# Nanobody substitutions against a Bacillus ParB/Sulfiredoxin domain-containing protein

Target sequence: MELEEKLEIIGLTPEEATGAAALDFLCYKEELSPRYLGAELINLEQLIGTYRSNECNSSTTWISYLEQARKGLFFNTYKNNKSDFARFLSNPTQEEADQHGLPEVVKTEDGYLIYGGGKHRLTTGKILGLQHAYVNVYE

Starting nanobody, numbered sequentially along the chain: QVQLQESGGGLVQAGGSLRLSCKASGITFSDYMMTWYRQAPGKERELVALIINADSSSTVDSVKGRFTISRDNVQNTVYLEMNNLKPEDTAVYYCNALDLFRGVQYWGQGTQVTVSS

Backbone model:
């Protein structure tokens, strides 16, 4: 199956695919013992990869990282509701936050890394070019 | 087993043109996004252009309008057409093949481009 056909199956437009393919992805290899700092609204331009080093390597992309989750763009849930997903990610209701938990990131000197929960939400937001996410931050 | 072989580099005067080629073997070429990177002395390797297919490609702002990426899936070759070259384009240019879905990539050995003023 050609690359173009695979992108169509997961629902990415050509613009989304080229944008996502151009993004750097850092597979962080050092072990940390980060502590909780609090909830923050972060800029997804500063989300640079993942702390979950056992799920990635030097060739991992944002798209390949999302593929591991299997439920991302495949189900069209937020393709048809991108603005509501953007709201959900950046400004969840209290009920939504209680039900799903906030995504978790670790802050480093170079940016944020996916740390714990919320891999699918954060990776999808990054691929779609969304600007912000409301997250629990560790450091 | 897998090889990416760049060619077409060399010495050129500012304002001149070069066409880089990268021939791939040992992969199913159409499964891969092809990318050109460059690395100038003392600097980090940087993305220059990438291509999924004829309708899905991108170049960085610093070379936009001057560089064009293309690919030929029959010849398993990606090209970088470089026009109006400037001294700051001097670098080793690397071909990269990346399977976006499997997270597997390969690098070429690089080809030197030197632009004199």
């Amino acid at each position: 199956m050609e690359l173009e056909e695979k992108l169509e199956i997961i629902g990415l437009t050509p613009e989304e695919a080229t944008g996502a393919a151009a993004l750097d992805f850092l597979c962080y290899k050092e072990e940390l013992s980060p502590r909780y700092l609090g909830a923050e609204l972060i800029n997804l331009e500063q989300l640079i990869g993942t702390y979950r080093s056992n799920e990635c390597n030097s060739s991992t992309t944002w798209i390949s990282y999302l593929e591991q989750a299997r439920k991302g763009l495949f189900f069209n849930t937020y393709k048809n509701n991108k603005s509501d997903f953007a709201r959900f990610l950046s400004n969840p209701t209290q009920e939504e936050a209680d039900q799903h938990g906030l995504p978790e990131v670790v802050k480093t000197e170079d940016g944020y890394l996916i740390y714990g929960g919320g891999k699918h939400r954060l990776t999808t937001g990054k691929i779609l070019g969304l600007q912000h996410a409301y997250v629990n931050v560790y450091e | 087993q897998v090889q990416l072989q760049e060619s077409g580099g060399g010495l050129v005067q500012a304002g001149g043109s070069l066409r880089l080629s990268c021939k791939a073997s040992g992969i199913t070429f159409s499964d891969y996004m092809m990318t050109w990177y460059r690395q100038a002395p003392g600097k980090e390797r940087e993305l220059v252009a990438l291509i999924i297919n004829a309708d899905s490609s991108s170049t960085v702002d610093s070379v936009k309008g001057r560089f064009t990426i293309s690919r030929d899936n029959v010849q398993n070759t990606v090209y970088l057409e470089m026009n109006n070259l400037k001294p700051e384009d001097t670098a080793v240019y690397y071909c990269n093949a990346l399977d976006l879905f499997r997270g597997v990539q390969y690098w070429g050995q690089g080809t030197q481009v030197t632009v004199s003023s």

Every structure and binding outcome described here comes from computational prediction, not from measurement.

## Trial 1: F101L and V104E

The binder carrying F101L and V104E is predicted to underperform the starting design, which remains the reference. In CDR3, F101 lies against target L3, K6, L7, I10, I63 and E67, while V104 only grazes target S59. The variant has no reliable pose. Leucine may fill this largely hydrophobic patch less well than a phenyl ring, but the added charge could also be responsible.

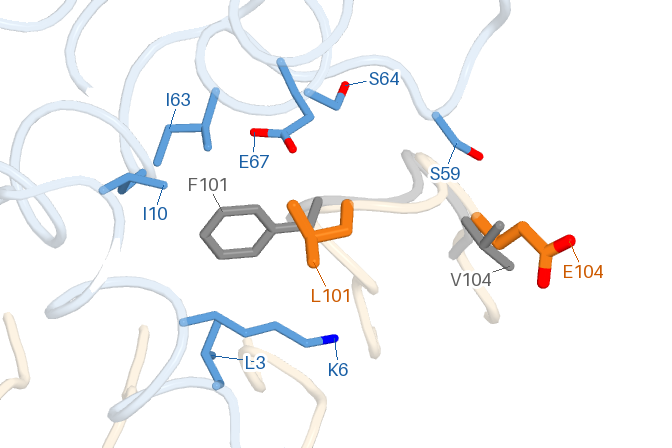
F101L and V104E overlaid on the reference pose, with old side chains gray, new ones orange and target residues, including L3, K6, I10 and S59, blue. In every panel, a dashed line is a polar contact in that particular model; some don't hold up in repeat predictions, and the text doesn't count them.

## Trial 2: Y32F and N53T

For Y32F with N53T, the computed result is a gain over the reference. In CDR2, N53 hydrogen-bonds to target E4, whereas the branched T53 rests against target E4 and P14. CDR1 residue 32 brushes target L3 with either ring. Binder S56 gains a hydrogen bond to target T18, and binder I52 loses contact with target L7. The contact changes center on CDR2, though neither substitution is isolated. Both carry forward.

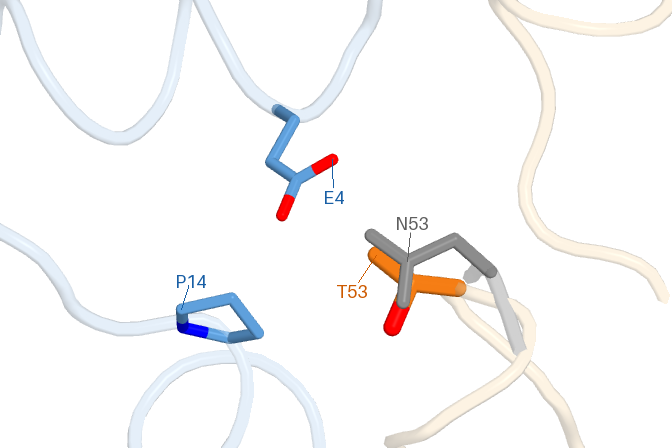
N53T beside target E4 and P14.

## Trial 3: M33A, S57F and G103H

The M33A, S57F and G103H variant gains predicted affinity. In CDR3, G103 offers only a backbone hydrogen bond to target S59. H103 bonds through its backbone to target N57, and its polar ring hydrogen-bonds to target T60, S64 and Q68. M33A gives up packing against target A21, and binder residue 57 still only skims target T18. The histidine network plausibly explains the gain, although the substitutions are tested together. All three enter the reference.

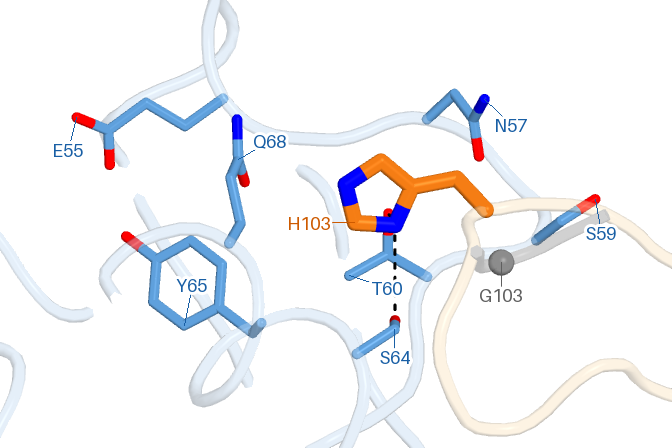
G103H among target N57, S59, T60, S64 and Q68.

## Trial 4: F32Y, L50F and F57V

The F32Y, L50F and F57V variant shows much poorer predicted binding and is dropped. F50 meets target T18 and A21 as leucine does, Y32 stays marginal, and V57 has no stable partner. Binder S56 loses hydrogen bonds to target T18 and the P14 backbone, and binder Q105 loses one to the target S58 backbone. The bulkier F50 may displace CDR2, but the other substitutions cannot be excluded.

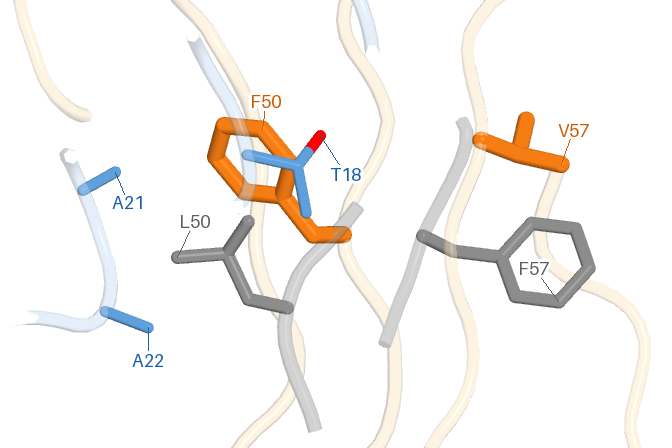
L50F and F57V near target T18, A21 and A22.

## Trial 5: S56R

Predicted affinity following S56R turns out far lower, so serine stays. In CDR2, S56 sits against target P14 and hydrogen-bonds to target T18 and the backbone of P14 and E15. Arginine keeps only the packing, and a new bond from binder H103 to the target E55 backbone does not compensate. A short hydroxyl side chain apparently suits this start of a target helix better than a long, charged one.

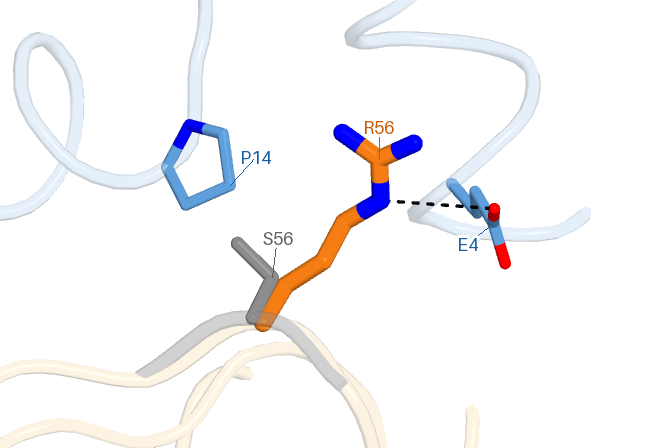
S56R near target E4 and P14, with the earlier binder overlaid on the new pose.

## Trial 6: L98K

With L98K, the binder is predicted to outperform the reference, and it takes over that role. In CDR3, L98 rests against target T61, while lysine only lightly touches target A21 and T61. Binder H103 gains a hydrogen bond to the target E55 backbone, and binder Q105 switches from the backbone of target S58 to that of S59. Lysine's own contacts do not explain the gain; the loop may settle more favorably.

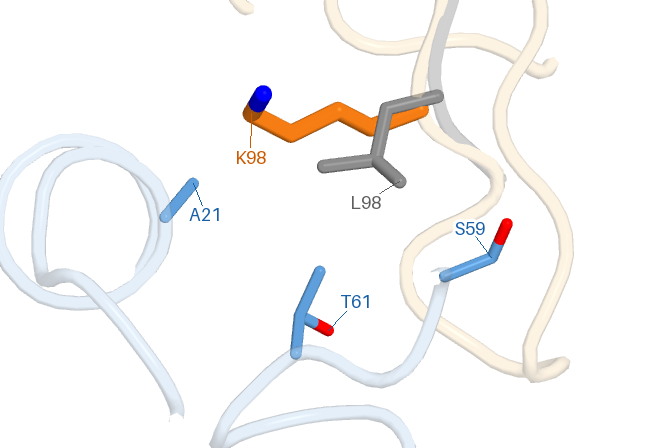
L98K near target A21, S59 and T61.

## Trial 7: T53P and S56R

For T53P with S56R, the modelled result is a large loss, and neither is kept. In the reference, T53 now only grazes target E4, while S56 bonds to the target backbone at P14 and E15. The variant cannot be placed with confidence. S56R is already harmful alone, so any further cost of constraining CDR2 with proline is unknown.

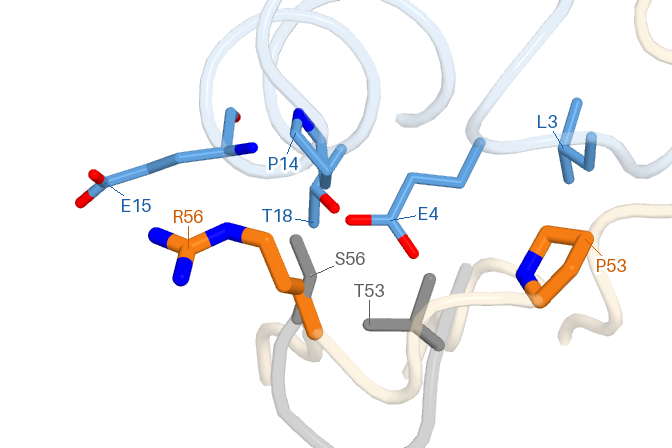
T53P and S56R overlaid on the reference pose near target E4, P14, E15 and T18.

## Trial 8: D31S, S56K and K98N

The D31S, S56K and K98N variant loses a great deal of predicted affinity and is set aside. K56 forms a salt bridge with target E15 but lacks serine's bonds to the target backbone. Binder residues 31 and 98 remain peripheral, and binder D99 gains a salt bridge with target K6. The new charge pairs seem a poor exchange for serine's bonds, although losing K98 may also matter.

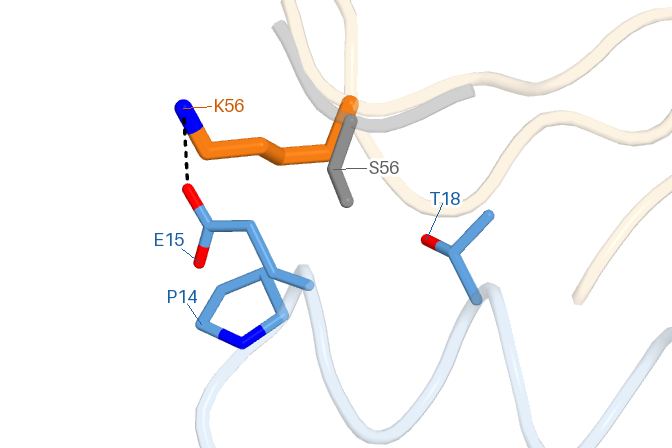
S56K beside target P14, E15 and T18.

## Trial 9: I52K

The I52K variant shows far poorer computed binding, leaving the reference unchanged. In CDR2, I52 nestles against target L3, A17 and T18, whereas lysine yields no dependable pose. The likely cost is burying a charge against a mostly nonpolar surface.

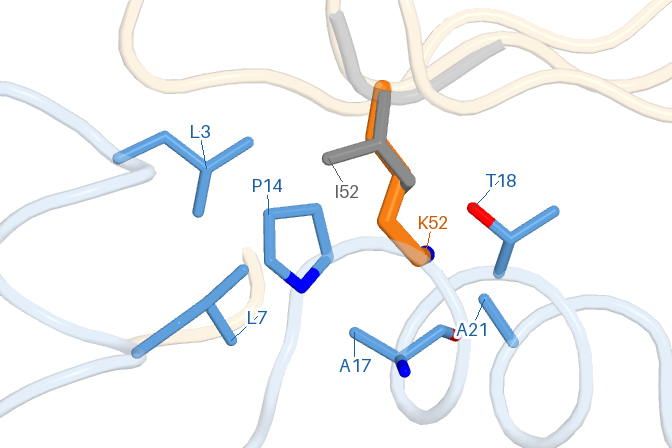
I52K overlaid on the reference pose near target L3, L7, A17 and T18.

## Trial 10: A33Y

Predicted affinity following A33Y turns out about the same, and alanine is retained. In CDR1, A33 scarcely reaches target L3, while tyrosine lies against target A21. Binder L50, I52 and K98 gain packing with target A22, L7 and T61, respectively, but binder F101 loses target L3 and L7, and binder Q105 loses a bond to target S59. These changes may cancel.

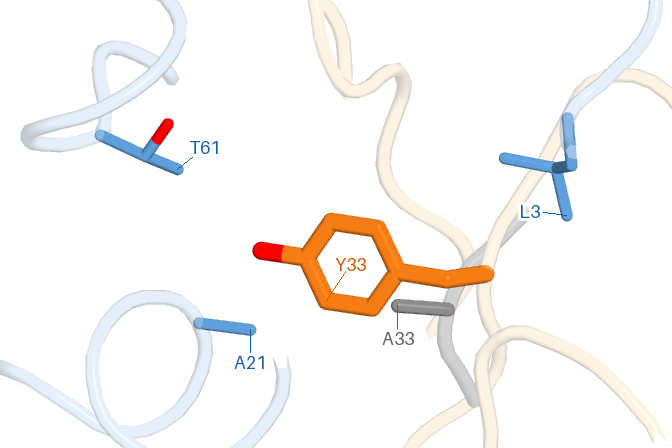
A33Y near target L3, A21 and T61.

## Trial 11: S56R, F57G and V104P

The binder carrying S56R, F57G and V104P is predicted to fall far short of the reference and is discarded. No trustworthy pose emerges. Beforehand, F57 and V104 only brush target T18 and S59, respectively, while S56 bonds to the target backbone. Replacing that serine could suffice to explain the loss, though glycine and proline may also reshape their loops.

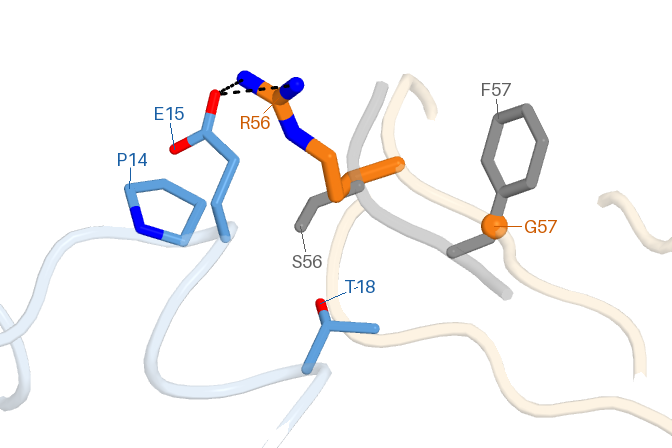
S56R and F57G near target P14, E15 and T18.

## Trial 12: L50V, K98T and Q105N

For L50V, K98T and Q105N together, the computed result is a loss, and the reference stands. The smaller V50 contacts target A22 instead of T18 and A21. In CDR3, N105 hydrogen-bonds to target S59 but lacks the backbone-mediated bonds that Q105 makes there. T98 hardly touches target T61. Shorter side chains may reach their partners less well, but their effects cannot be separated.

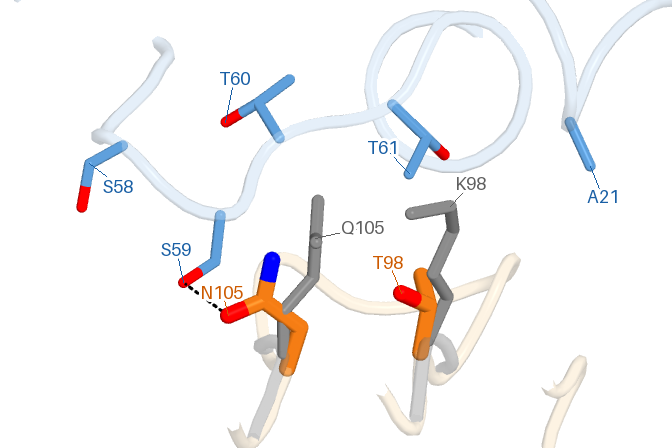
Q105N and K98T near target A21, S58, S59 and T61.

## Trial 13: D31N, I52T and L100F

The D31N, I52T and L100F variant loses predicted affinity sharply and is not adopted. Its placement on the target is uncertain. In the reference, CDR3 residue L100 leans on target I63 and pairs backbone to backbone with target S64, while binder D31 is peripheral. Phenylalanine might crowd that pairing, and T52 would offer target L3 and A17 less nonpolar surface. Neither explanation is tested alone.

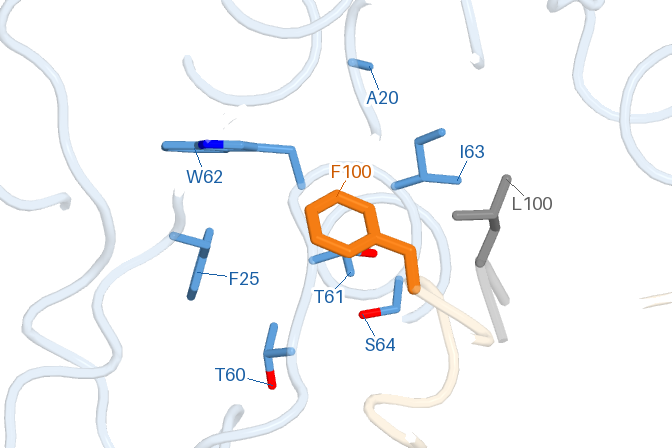
L100F overlaid on the reference pose near target F25, T61, I63 and S64.

## Trial 14: S56G

The S56G variant shows poorer predicted binding, so serine again stays. Glycine only skims target P14 and T18, losing the hydrogen bonds to the target backbone at P14 and E15. Since glycine adds no bulk, the hydroxyl itself appears valuable. The larger loss with arginine may reflect an additional cost of size or charge.

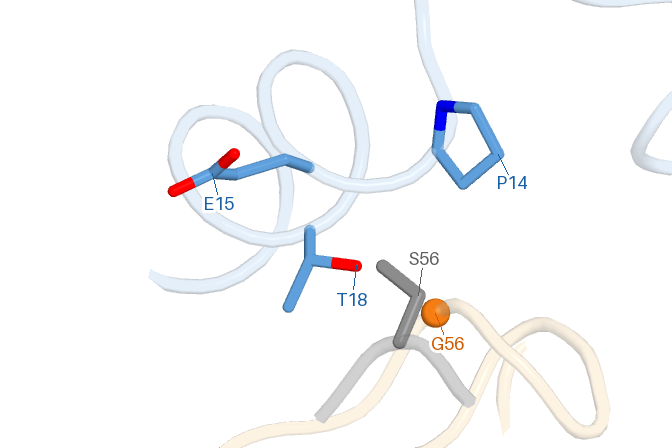
S56G beside target P14, E15 and T18.

## Trial 15: S56H and Q105Y

Modelled affinity following S56H and Q105Y turns out much lower, and neither carries forward. H56 lies against target P14 and E15, and Y105 against target S59, but both lose their predecessors' hydrogen bonds. Binder H103 also loses its backbone bond to target N57. Ring packing seems not to replace these polar contacts, though each substitution's share is unknown.

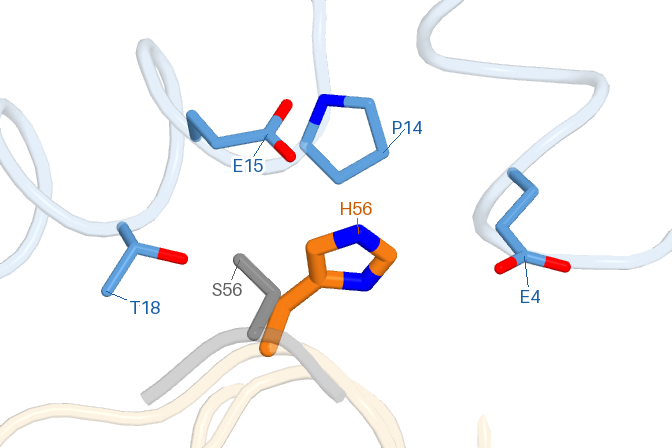
S56H near target E4, P14, E15 and T18.

## The design with Y32F, M33A, N53T, S57F, L98K and G103H

The best design is the reference established in trial 6. It has a confidently modelled interface and is predicted to bind far better than the starting nanobody.

Final sequence: QVQLQESGGGLVQAGGSLRLSCKASGITFSDFAMTWYRQAPGKERELVALIITADSFSTVDSVKGRFTISRDNVQNTVYLEMNNLKPEDTAVYYCNAKDLFRHVQYWGQGTQVTVSS

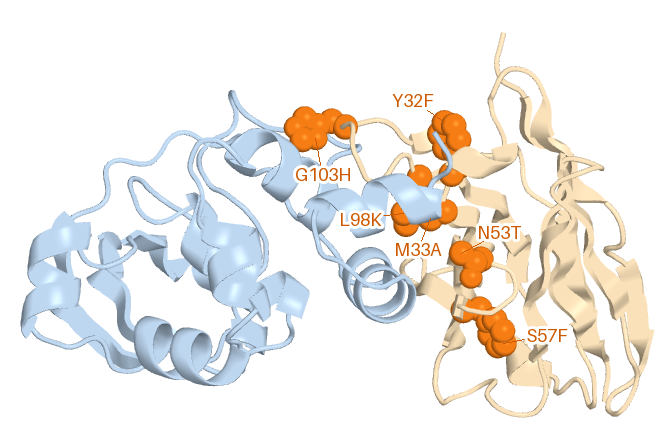
The final complex, with the target pale blue, the binder pale orange and side chains that differ from the start as orange spheres.

## What the target wants from a binder

The predictions favor nonpolar side chains against the target's helices. Binder F101 covers target L3, K6, L7 and I10, and binder L100 meets target I63. Binder I52, L50 and framework L47 together cover target L3, A17, T18, A21 and A22. Lysine at binder position 52 is strongly disfavored. Resizing binder residues 50, 100 or 101 also accompanies losses, though these changes are only tested in combinations.

At the polar sites, the predictions favor well-placed hydrogen bonds: binder S56 to the backbone of target P14 and E15, binder H103 to target T60, S64 and Q68, and binder Q105 to target S59. Serine has the strongest support, since every variant replacing it fares worse, even one that gains salt bridges. At the binder's margins, lysine is preferred to leucine at position 98, and position 33 accepts either alanine or tyrosine.